# Single-residue edits to a nanobody against a DUF6318 protein

The starting design is a nanobody (VHH) whose CDR3 loop lies against helices and strands of its target, a DUF6318 domain-containing protein from Micrococcaceae. All structures and binding effects reported here are computed, not measured.

Target sequence: MADETPTATAAATPTSTPSAVYKPADASGPAQNVPVPVLPEVAKTETKEGAEAFTKYWFSVLSYAYETGDTDALSKLSKPGCAFCQGLVADIEAAWAEGKWVSGGQIEIPVATATPSTDGSTQVVLQVLQKELVIRNQDGSPYQEKTAATNSGSVAMLNFADSGWVVNDLGLIR

Starting nanobody: QVQLVESGGGLVQAGGSLRLSCAASGSSIKYYTVGWYRQAPGKQRELVAAISSDGSTDYADSVKGRFTLSRDNAKNTVYLQMNSLKPEDTAVYYCNVELFIGYWGQGTQVTVSS

Folding the sequences together gives this model.
Amino acid sequence: MADETPTATAAATPTSTPSAVYKPADASGPAQNVPVPVLPEVAKTETKEGAEAFTKYWFSVLSYAYETGDTDALSKLSKPGCAFCQGLVADIEAAWAEGKWVSGGQIEIPVATATPSTDGSTQVVLQVLQKELVIRNQDGSPYQEKTAATNSGSVAMLNFADSGWVVNDLGLIR
Amino acid sequence: QVQLVESGGGLVQAGGSLRLSCAASGSSIKYYTVGWYRQAPGKQRELVAAISSDGSTDYADSVKGRFTLSRDNAKNTVYLQMNSLKPEDTAVYYCNVELFIGYWGQGTQVTVSS
């Protein structure tokens, strides 16, 4: 009985159900267990720093919508009159229709700079880095030619409402 | 919701003309760069013409002088007027606005005979 401390213990009581693990989308299926973006506390404040943080959060919600097809948060954070926002929601919903999914398209915002306007809105000028994305049919084949990675300038127009920051308008800088 | 619908394709004799329409619903097209693309069988999709938000246009060399792109913001529509059509213009034609995701619709078939 030399070396068998019966760490029976170790063997005898295993047991947890395996934890859910994030898996990115690929040709075999949509992403699983995608982390939900969390609104930073600073983004809840009516400040320059709050506007900048909110804008970065908004794009993380956009990336989440790509990866999950769930456009609810993106829509709620965007005014109905934001044509660019509504176009993104519509295209994401179309991309997820009929058993399709989106892989890739991760977004980084290296720079975001807020400037208050005299009309009470806040302009945020930002850099948007989007990785390549592929819309996939239910069988995993590409629905269309991949969307190339991009490095774009963008402008967001924000208002601070009772519910917090909201995007009024969004566009590309050309 | 913005949704783009291509129309105006069809069969036409060489030397003929067609006008393609790209109608947007849900949002104003004037804020976007709108491009027309085409894909012939077995070929890669190629840009044919683009109109920027400021109204400036750009054309592929293969269509310059024959194709004209215009935008009617009141009708929320972009038009591609195609004149002096050639058999090599045969393709499925797509319109697209420049949004981050880059989704493509079904397109409209143009077939140039003879």
């Amino acid at each position: 009985m030399a070396d068998e401390t019966p760490t029976a213990t170790a063997a005898a009581t295993p047991t947890s159900t395996p934890s859910a693990v994030y898996k990115p989308a690929d040709a075999s299926g949509p992403a699983q267990n995608v982390p939900v973006p969390v609104l930073p506390e600073v983004a809840k404040t009516e400040t320059k720093e709050g506007a900048e943080a909110f804008t970065k959060y908004w794009f993380s919600v956009l990336s989440y919508a790509y990866e999950t097809g769930d456009t609810d948060a993106l829509s709620k954070l965007s005014k109905p009159g934001c044509a660019f926002c509504q176009g993104l929601v519509a295209d994401i919903e179309a991309a997820w229709a009929e058993g399709k999914w989106v892989s890739g398209g991760q977004i980084e915002i290296p720079v975001a700079t807020a400037t208050p306007s005299t009309d009470g809105s806040t302009q945020v000028v930002l850099q948007v880095l989007q990785k390549e994305l592929v819309i996939r049919n239910q069988d995993g084949s590409p629905y269309q030619e991949k969307t190339a990675a991009t490095n774009s300038g963008s402008v967001a127009m924000l208002n601070f409402a009772d519910s917090g920051w909201v995007v009024n308008d969004l566009g590309l800088i050309r | 919701q913005v949704q783009l619908v291509e129309s105006g394709g069809g069969l036409v004799q060489a030397g003929g003309s067609l006008r393609l329409s790209c109608a947007a619903s849900g949002s104003s097209i004037k804020y976007y760069t709108v491009g027309w693309y085409r894909q012939a069988p077995g070929k890669q999709r190629e840009l044919v013409a683009a109109i920027s938000s400021d109204g400036s246009t750009d054309y592929a060399d293969s269509v310059k002088g024959r194709f004209t792109l215009s935008r009617d913001n009141a009708k929320n529509t972009v038009y591609l007027q195609m004149n002096s059509l050639k058999p090599e213009d045969t393709a499925v034609y797509y319109c697209n606005v420049e949004l981050f995701i880059g989704y493509w619709g079904q397109g409209t078939q143009v077939t140039v005979s003879s």

Numbering is sequential along each chain, with no antibody scheme applied. Binder L99, F100 and I101 meet a largely hydrophobic surface, flanked by a salt bridge from binder E98 to target R174 and by contacts from binder Y103 and W104 to the target loop around Y143. Each candidate is compared with the reference, the best design so far.

## 1. I to F at position 101

Binder I101, in CDR3, packs against target Y66, D91, I92 and L133, and its backbone hydrogen-bonds to T147. The predicted outcome is a gain of affinity. F101 loses that bond but keeps the packing and reaches target I135, so the larger ring probably fills the site better. This candidate becomes the reference.

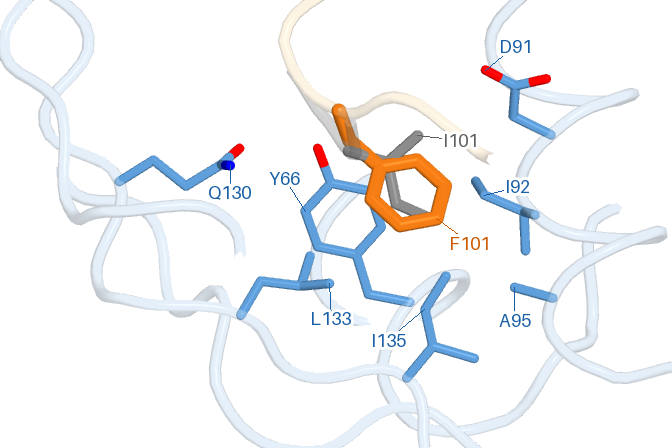
I to F at position 101 near target Y66, I92 and I135, with the old side chain gray, the new one orange and target residues blue. Only one of the repeated predictions is pictured each time, with dashes for its possible hydrogen bonds; a bond that most other predictions lack is treated as absent in the text.

## 2. F to W at position 100

Binder F100, in CDR3, sits among target F59, L62, F84, L88, V128 and L172, with a backbone hydrogen bond to Q130. Carrying tryptophan, the binder is severely impaired in predicted binding. No reliable pose emerges, though the double ring may be too bulky for this pocket. F100 stays.

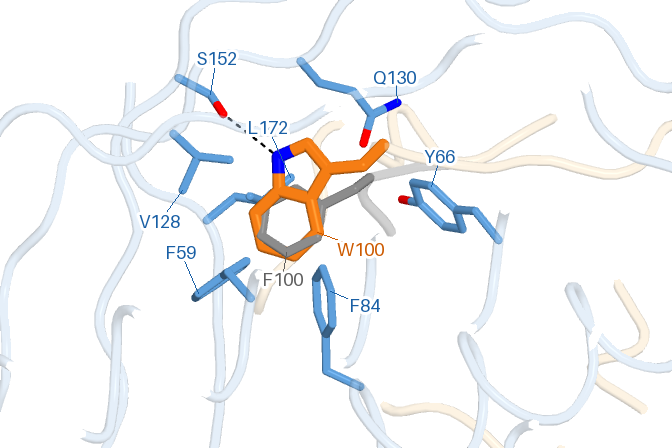
F to W at position 100, with target F59, F84 and L172.

## 3. Y to H at position 103

Binder Y103, at the end of CDR3, touches target D91, A94, A95, K100 and Y143, hydrogen-bonding to Y143 and, through its backbone, to D91. This candidate falls far short of the reference in modelled binding. Its placement is uncertain; a smaller, more polar ring may cover this patch poorly. The edit is dropped.

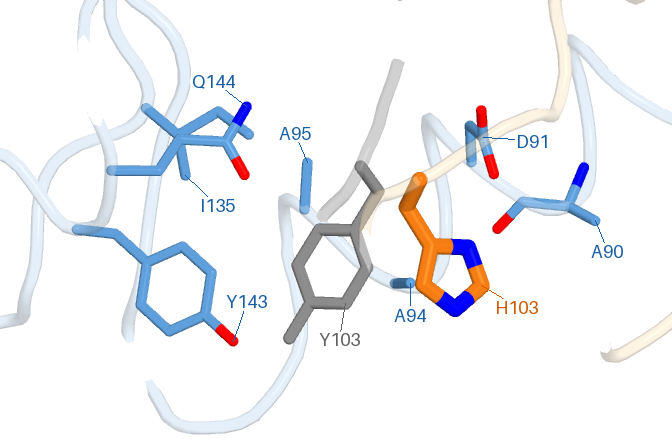
Y to H at position 103, overlaid on the reference pose, with target D91, A94 and Y143.

## 4. F to L at position 101

Binder F101 contacts target Y66, D91, I92, L133 and I135. Leucine is expected to make the binder far inferior to the reference, and it yields no dependable pose. Hydrophobicity alone seems insufficient: the similarly sized isoleucine was only plainly behind phenylalanine, which suggests that shape matters. F101 stays.

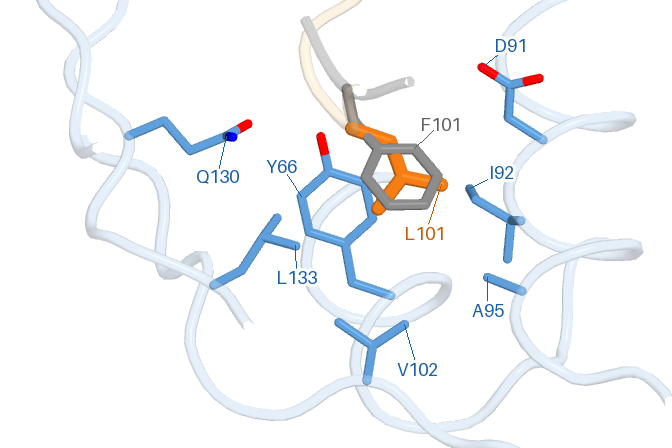
F to L at position 101, with target Y66, I92 and L133.

## 5. F to Y at position 101

This edit adds a hydroxyl to the binder ring lying against target I92, L133 and I135. Computed affinity drops sharply. The binder cannot be placed with confidence, but the hydroxyl may lack room or a partner among these nonpolar side chains. The reference is unchanged.

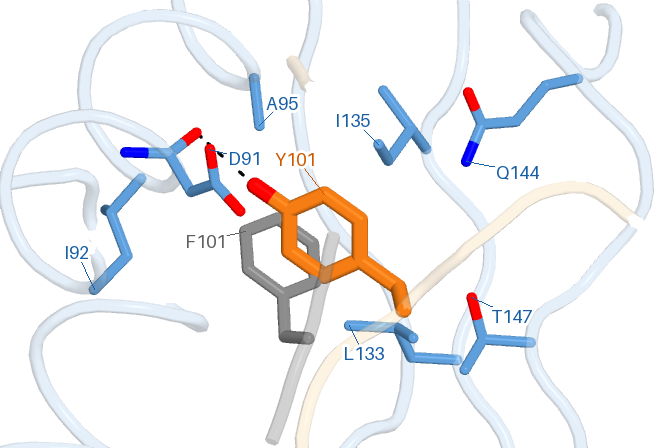
F to Y at position 101, with target I92, L133 and I135.

## 6. Y to R at position 32

Binder Y32, in CDR1, rests on target A83 in a helix. The prediction is a loss of affinity, with no trustworthy pose. A flexible, charged side chain may suit this small nonpolar contact less well than a flat ring. Y32 is kept.

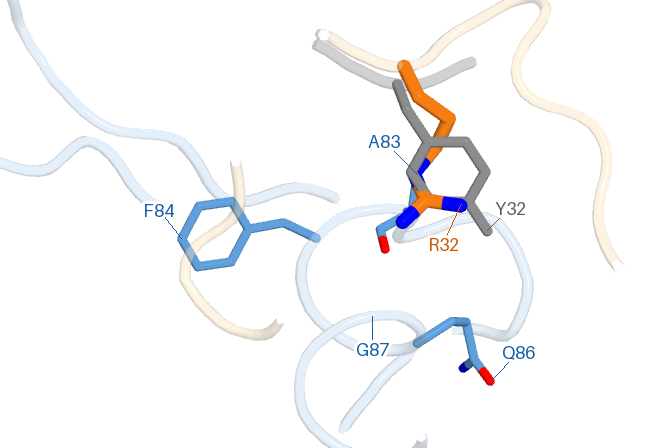
Y to R at position 32, overlaid on the reference pose, with target A83, F84 and G87.

## 7. L to I at position 99

Binder L99, in CDR3, packs against target F84, G87 and L88 along a helix. With isoleucine, the binder is greatly impaired in modelled binding. Its pose is unresolved, and the contacts do not explain so large an effect from an isomer. The edit is dropped.

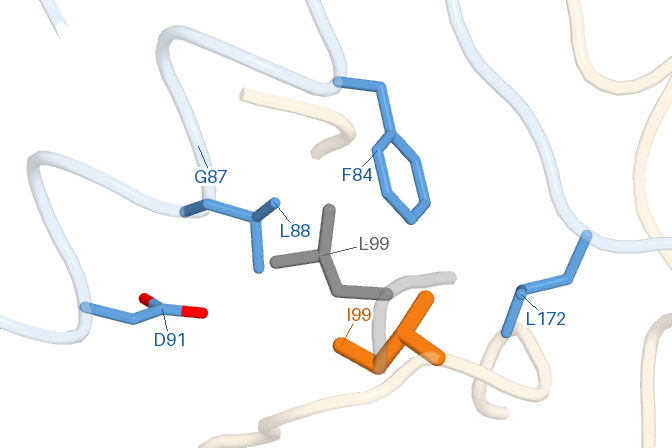
L to I at position 99, with target F84, G87 and L88.

## 8. F to N at position 101

A small amide replaces the binder ring that spans target Y66, I92, L133 and I135. This candidate is predicted to underperform the reference by a wide margin. No firm pose is available, but asparagine would probably underfill the site and place polar atoms against hydrophobic ones. F101 stays.

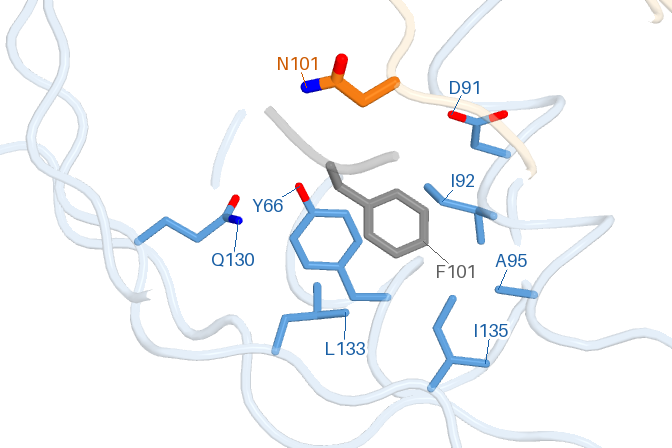
F to N at position 101, overlaid on the reference pose, with target Y66, I92 and L133.

## 9. F to Y at position 100

Binder F100 occupies the pocket lined by target F59, L62, F84, L88, V128 and L172. Tyrosine is expected to make the binder far superior to the reference. Y100 keeps that packing and the backbone bond to target Q130, and adds a hydrogen bond to S154 on a strand. Binder Y103 also gains contact with target I135. The likely advantage is a hydroxyl that finds a partner without disturbing the ring's fit. This candidate becomes the reference.

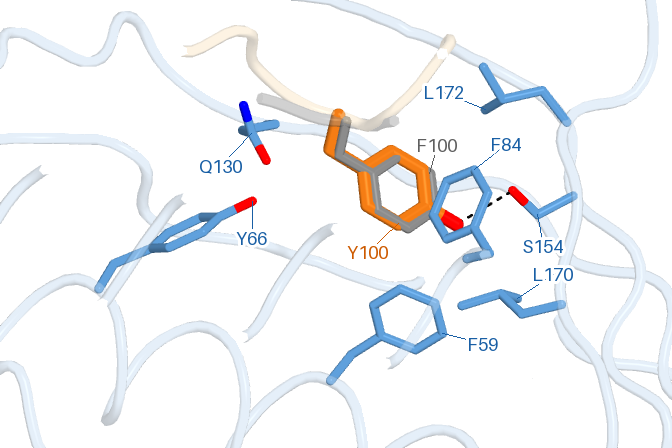
F to Y at position 100, with target F59, F84, S154 and L172.

## 10. Y to D at position 100

Binder Y100 fills the hydrophobic pocket and bonds to target Q130 and S154. Computed affinity falls steeply with aspartate, and the pose is uncertain. Losing the ring and burying a charge would both be costly here. Y100 stays.

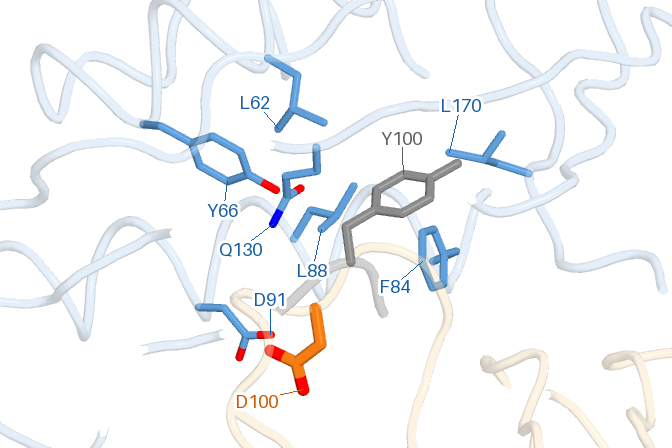
Y to D at position 100, with target L62, F84 and L88.

## 11. L to T at position 99

Binder L99 lies against target F84, G87 and L88. The predicted outcome is a large gain of affinity. T99 only grazes target F84, L88 and L172, but contacts change elsewhere. Binder Q1 now packs against target Y143, and the backbones of binder Q1 and V2 hydrogen-bond to target Y143 and Q144, respectively. Binder Y32, E98 and F101 lose packing with target A83, L172 and T147, respectively. A smaller, polar residue may let the binder settle differently, since its own contacts do not explain the gain. This candidate becomes the reference.

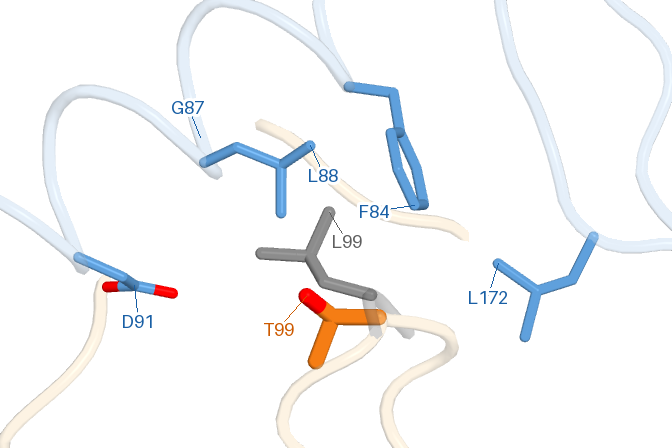
L to T at position 99, with target F84, L88 and L172.

## 12. Y to V at position 100

Binder Y100 reaches from target F84 and L88 to F59, V128 and S154. Carrying valine, the binder is heavily impaired in predicted binding. V100 keeps the backbone bond to target Q130 but packs only against Y66 and F84, and the S154 bond disappears. It is probably too short to fill the pocket. Y100 is kept.

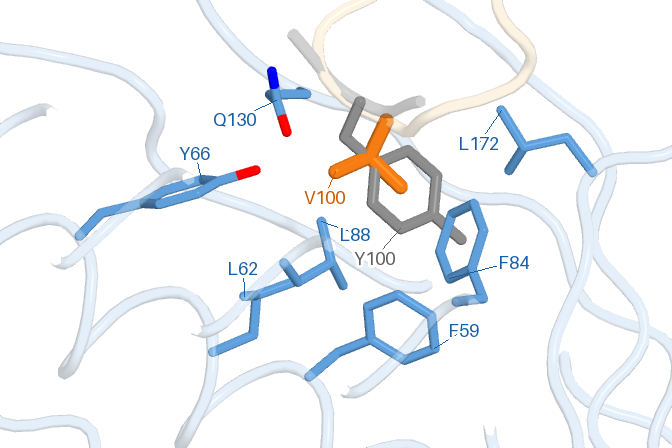
Y to V at position 100, with target F59, Y66 and F84.

## 13. T to N at position 99

Binder T99 makes only faint contact with target F84, L88 and L172. This candidate roughly matches the reference in modelled binding. N99 packs against target F84, while binder A50 loses contact with target R174. Both small polar residues seem to suit this position, where extensive packing appears unnecessary. T99 stays.

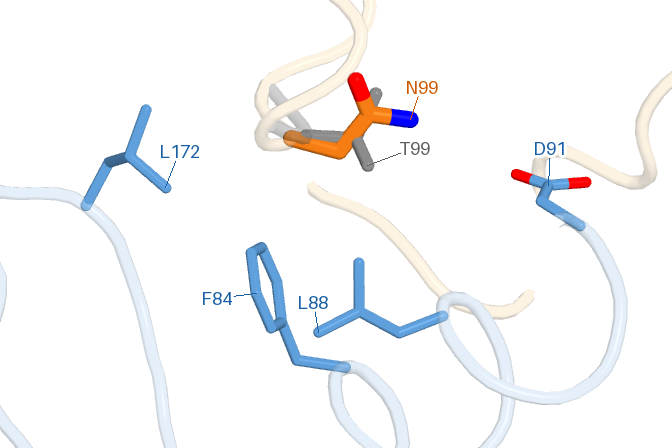
T to N at position 99, with target F84, L88 and L172.

## 14. Y to L at position 103

In the current reference, binder Y103 merely brushes target D91 and Q144. Leucine is expected to make the binder inferior. L103 just touches Q144, and the backbone bonds from binder Q1 and V2 to target Y143 and Q144 are lost. Tyrosine may help indirectly by supporting the binder's N-terminus. The edit is dropped.

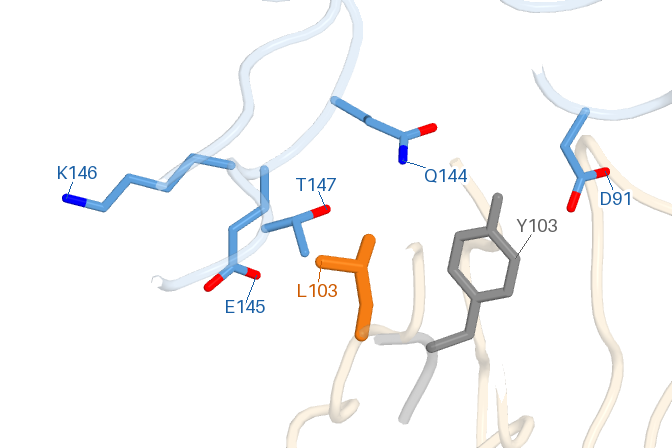
Y to L at position 103, with target D91, Q144 and T147.

## 15. Y to Q at position 31

Binder Y31, in CDR1, lies along a target helix, covering A83, Q86, G87 and A90. Computed affinity is much lower with glutamine, which retains only A83. Binder Y103 gains packing with target D91, but the two N-terminal backbone bonds vanish, as does a hydrogen bond from binder S27 to target D91. A broad ring probably steadies the pose on this flat stretch of helix. Y31 stays.

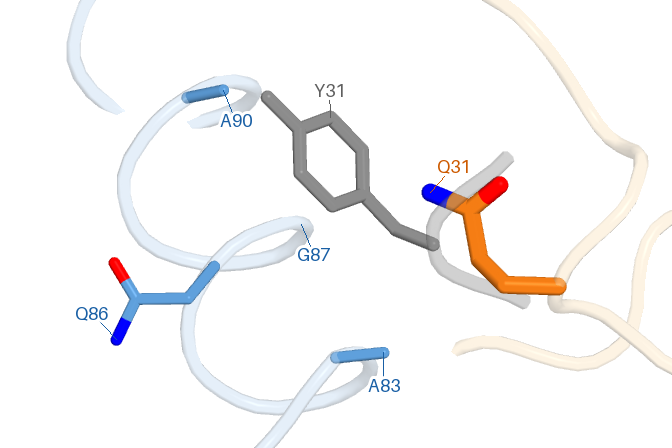
Y to Q at position 31, with target A83, Q86, G87 and A90.

## Final design and what the predictions favor

The best design is candidate 11, which carries T99, Y100 and F101. Its interface is modelled with confidence, and its predicted binding is far better than that of the starting design.

Final nanobody: QVQLVESGGGLVQAGGSLRLSCAASGSSIKYYTVGWYRQAPGKQRELVAAISSDGSTDYADSVKGRFTLSRDNAKNTVYLQMNSLKPEDTAVYYCNVETYFGYWGQGTQVTVSS

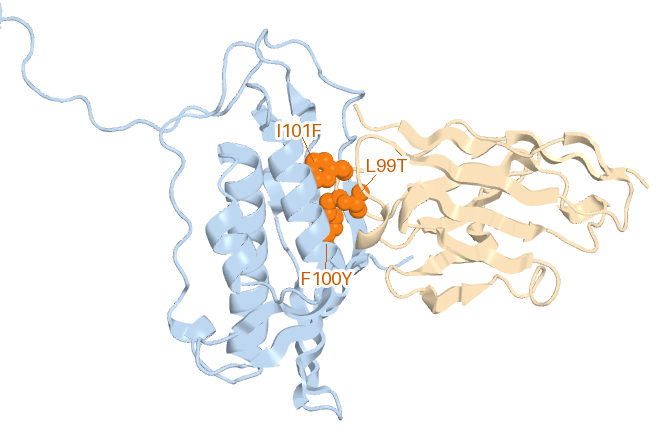
The final complex, with the target pale blue, the binder pale orange and side chains that differ from the start as orange spheres.

The predictions favor two adjacent rings at the core of the interface. Binder position 100 does best with tyrosine, which fills the pocket around target F59, F84 and L172 and bonds to S154. Position 101 does best with phenylalanine, against target Y66, I92, L133 and I135. Beside them, position 99 favors a small polar residue, threonine or asparagine, over leucine or isoleucine.

Around this core, the predictions favor keeping binder tyrosines 31 and 32 on the target helix around G87, and tyrosine at 103. The final model also has salt bridges from binder D58 and E98 to target R174, and N-terminal backbone bonds to target Y143 and Q144, although no candidate edits those binder residues. The changes to avoid are oversized, short or charged side chains at 100, aliphatic or polar ones at 101, and replacement of the flanking tyrosines.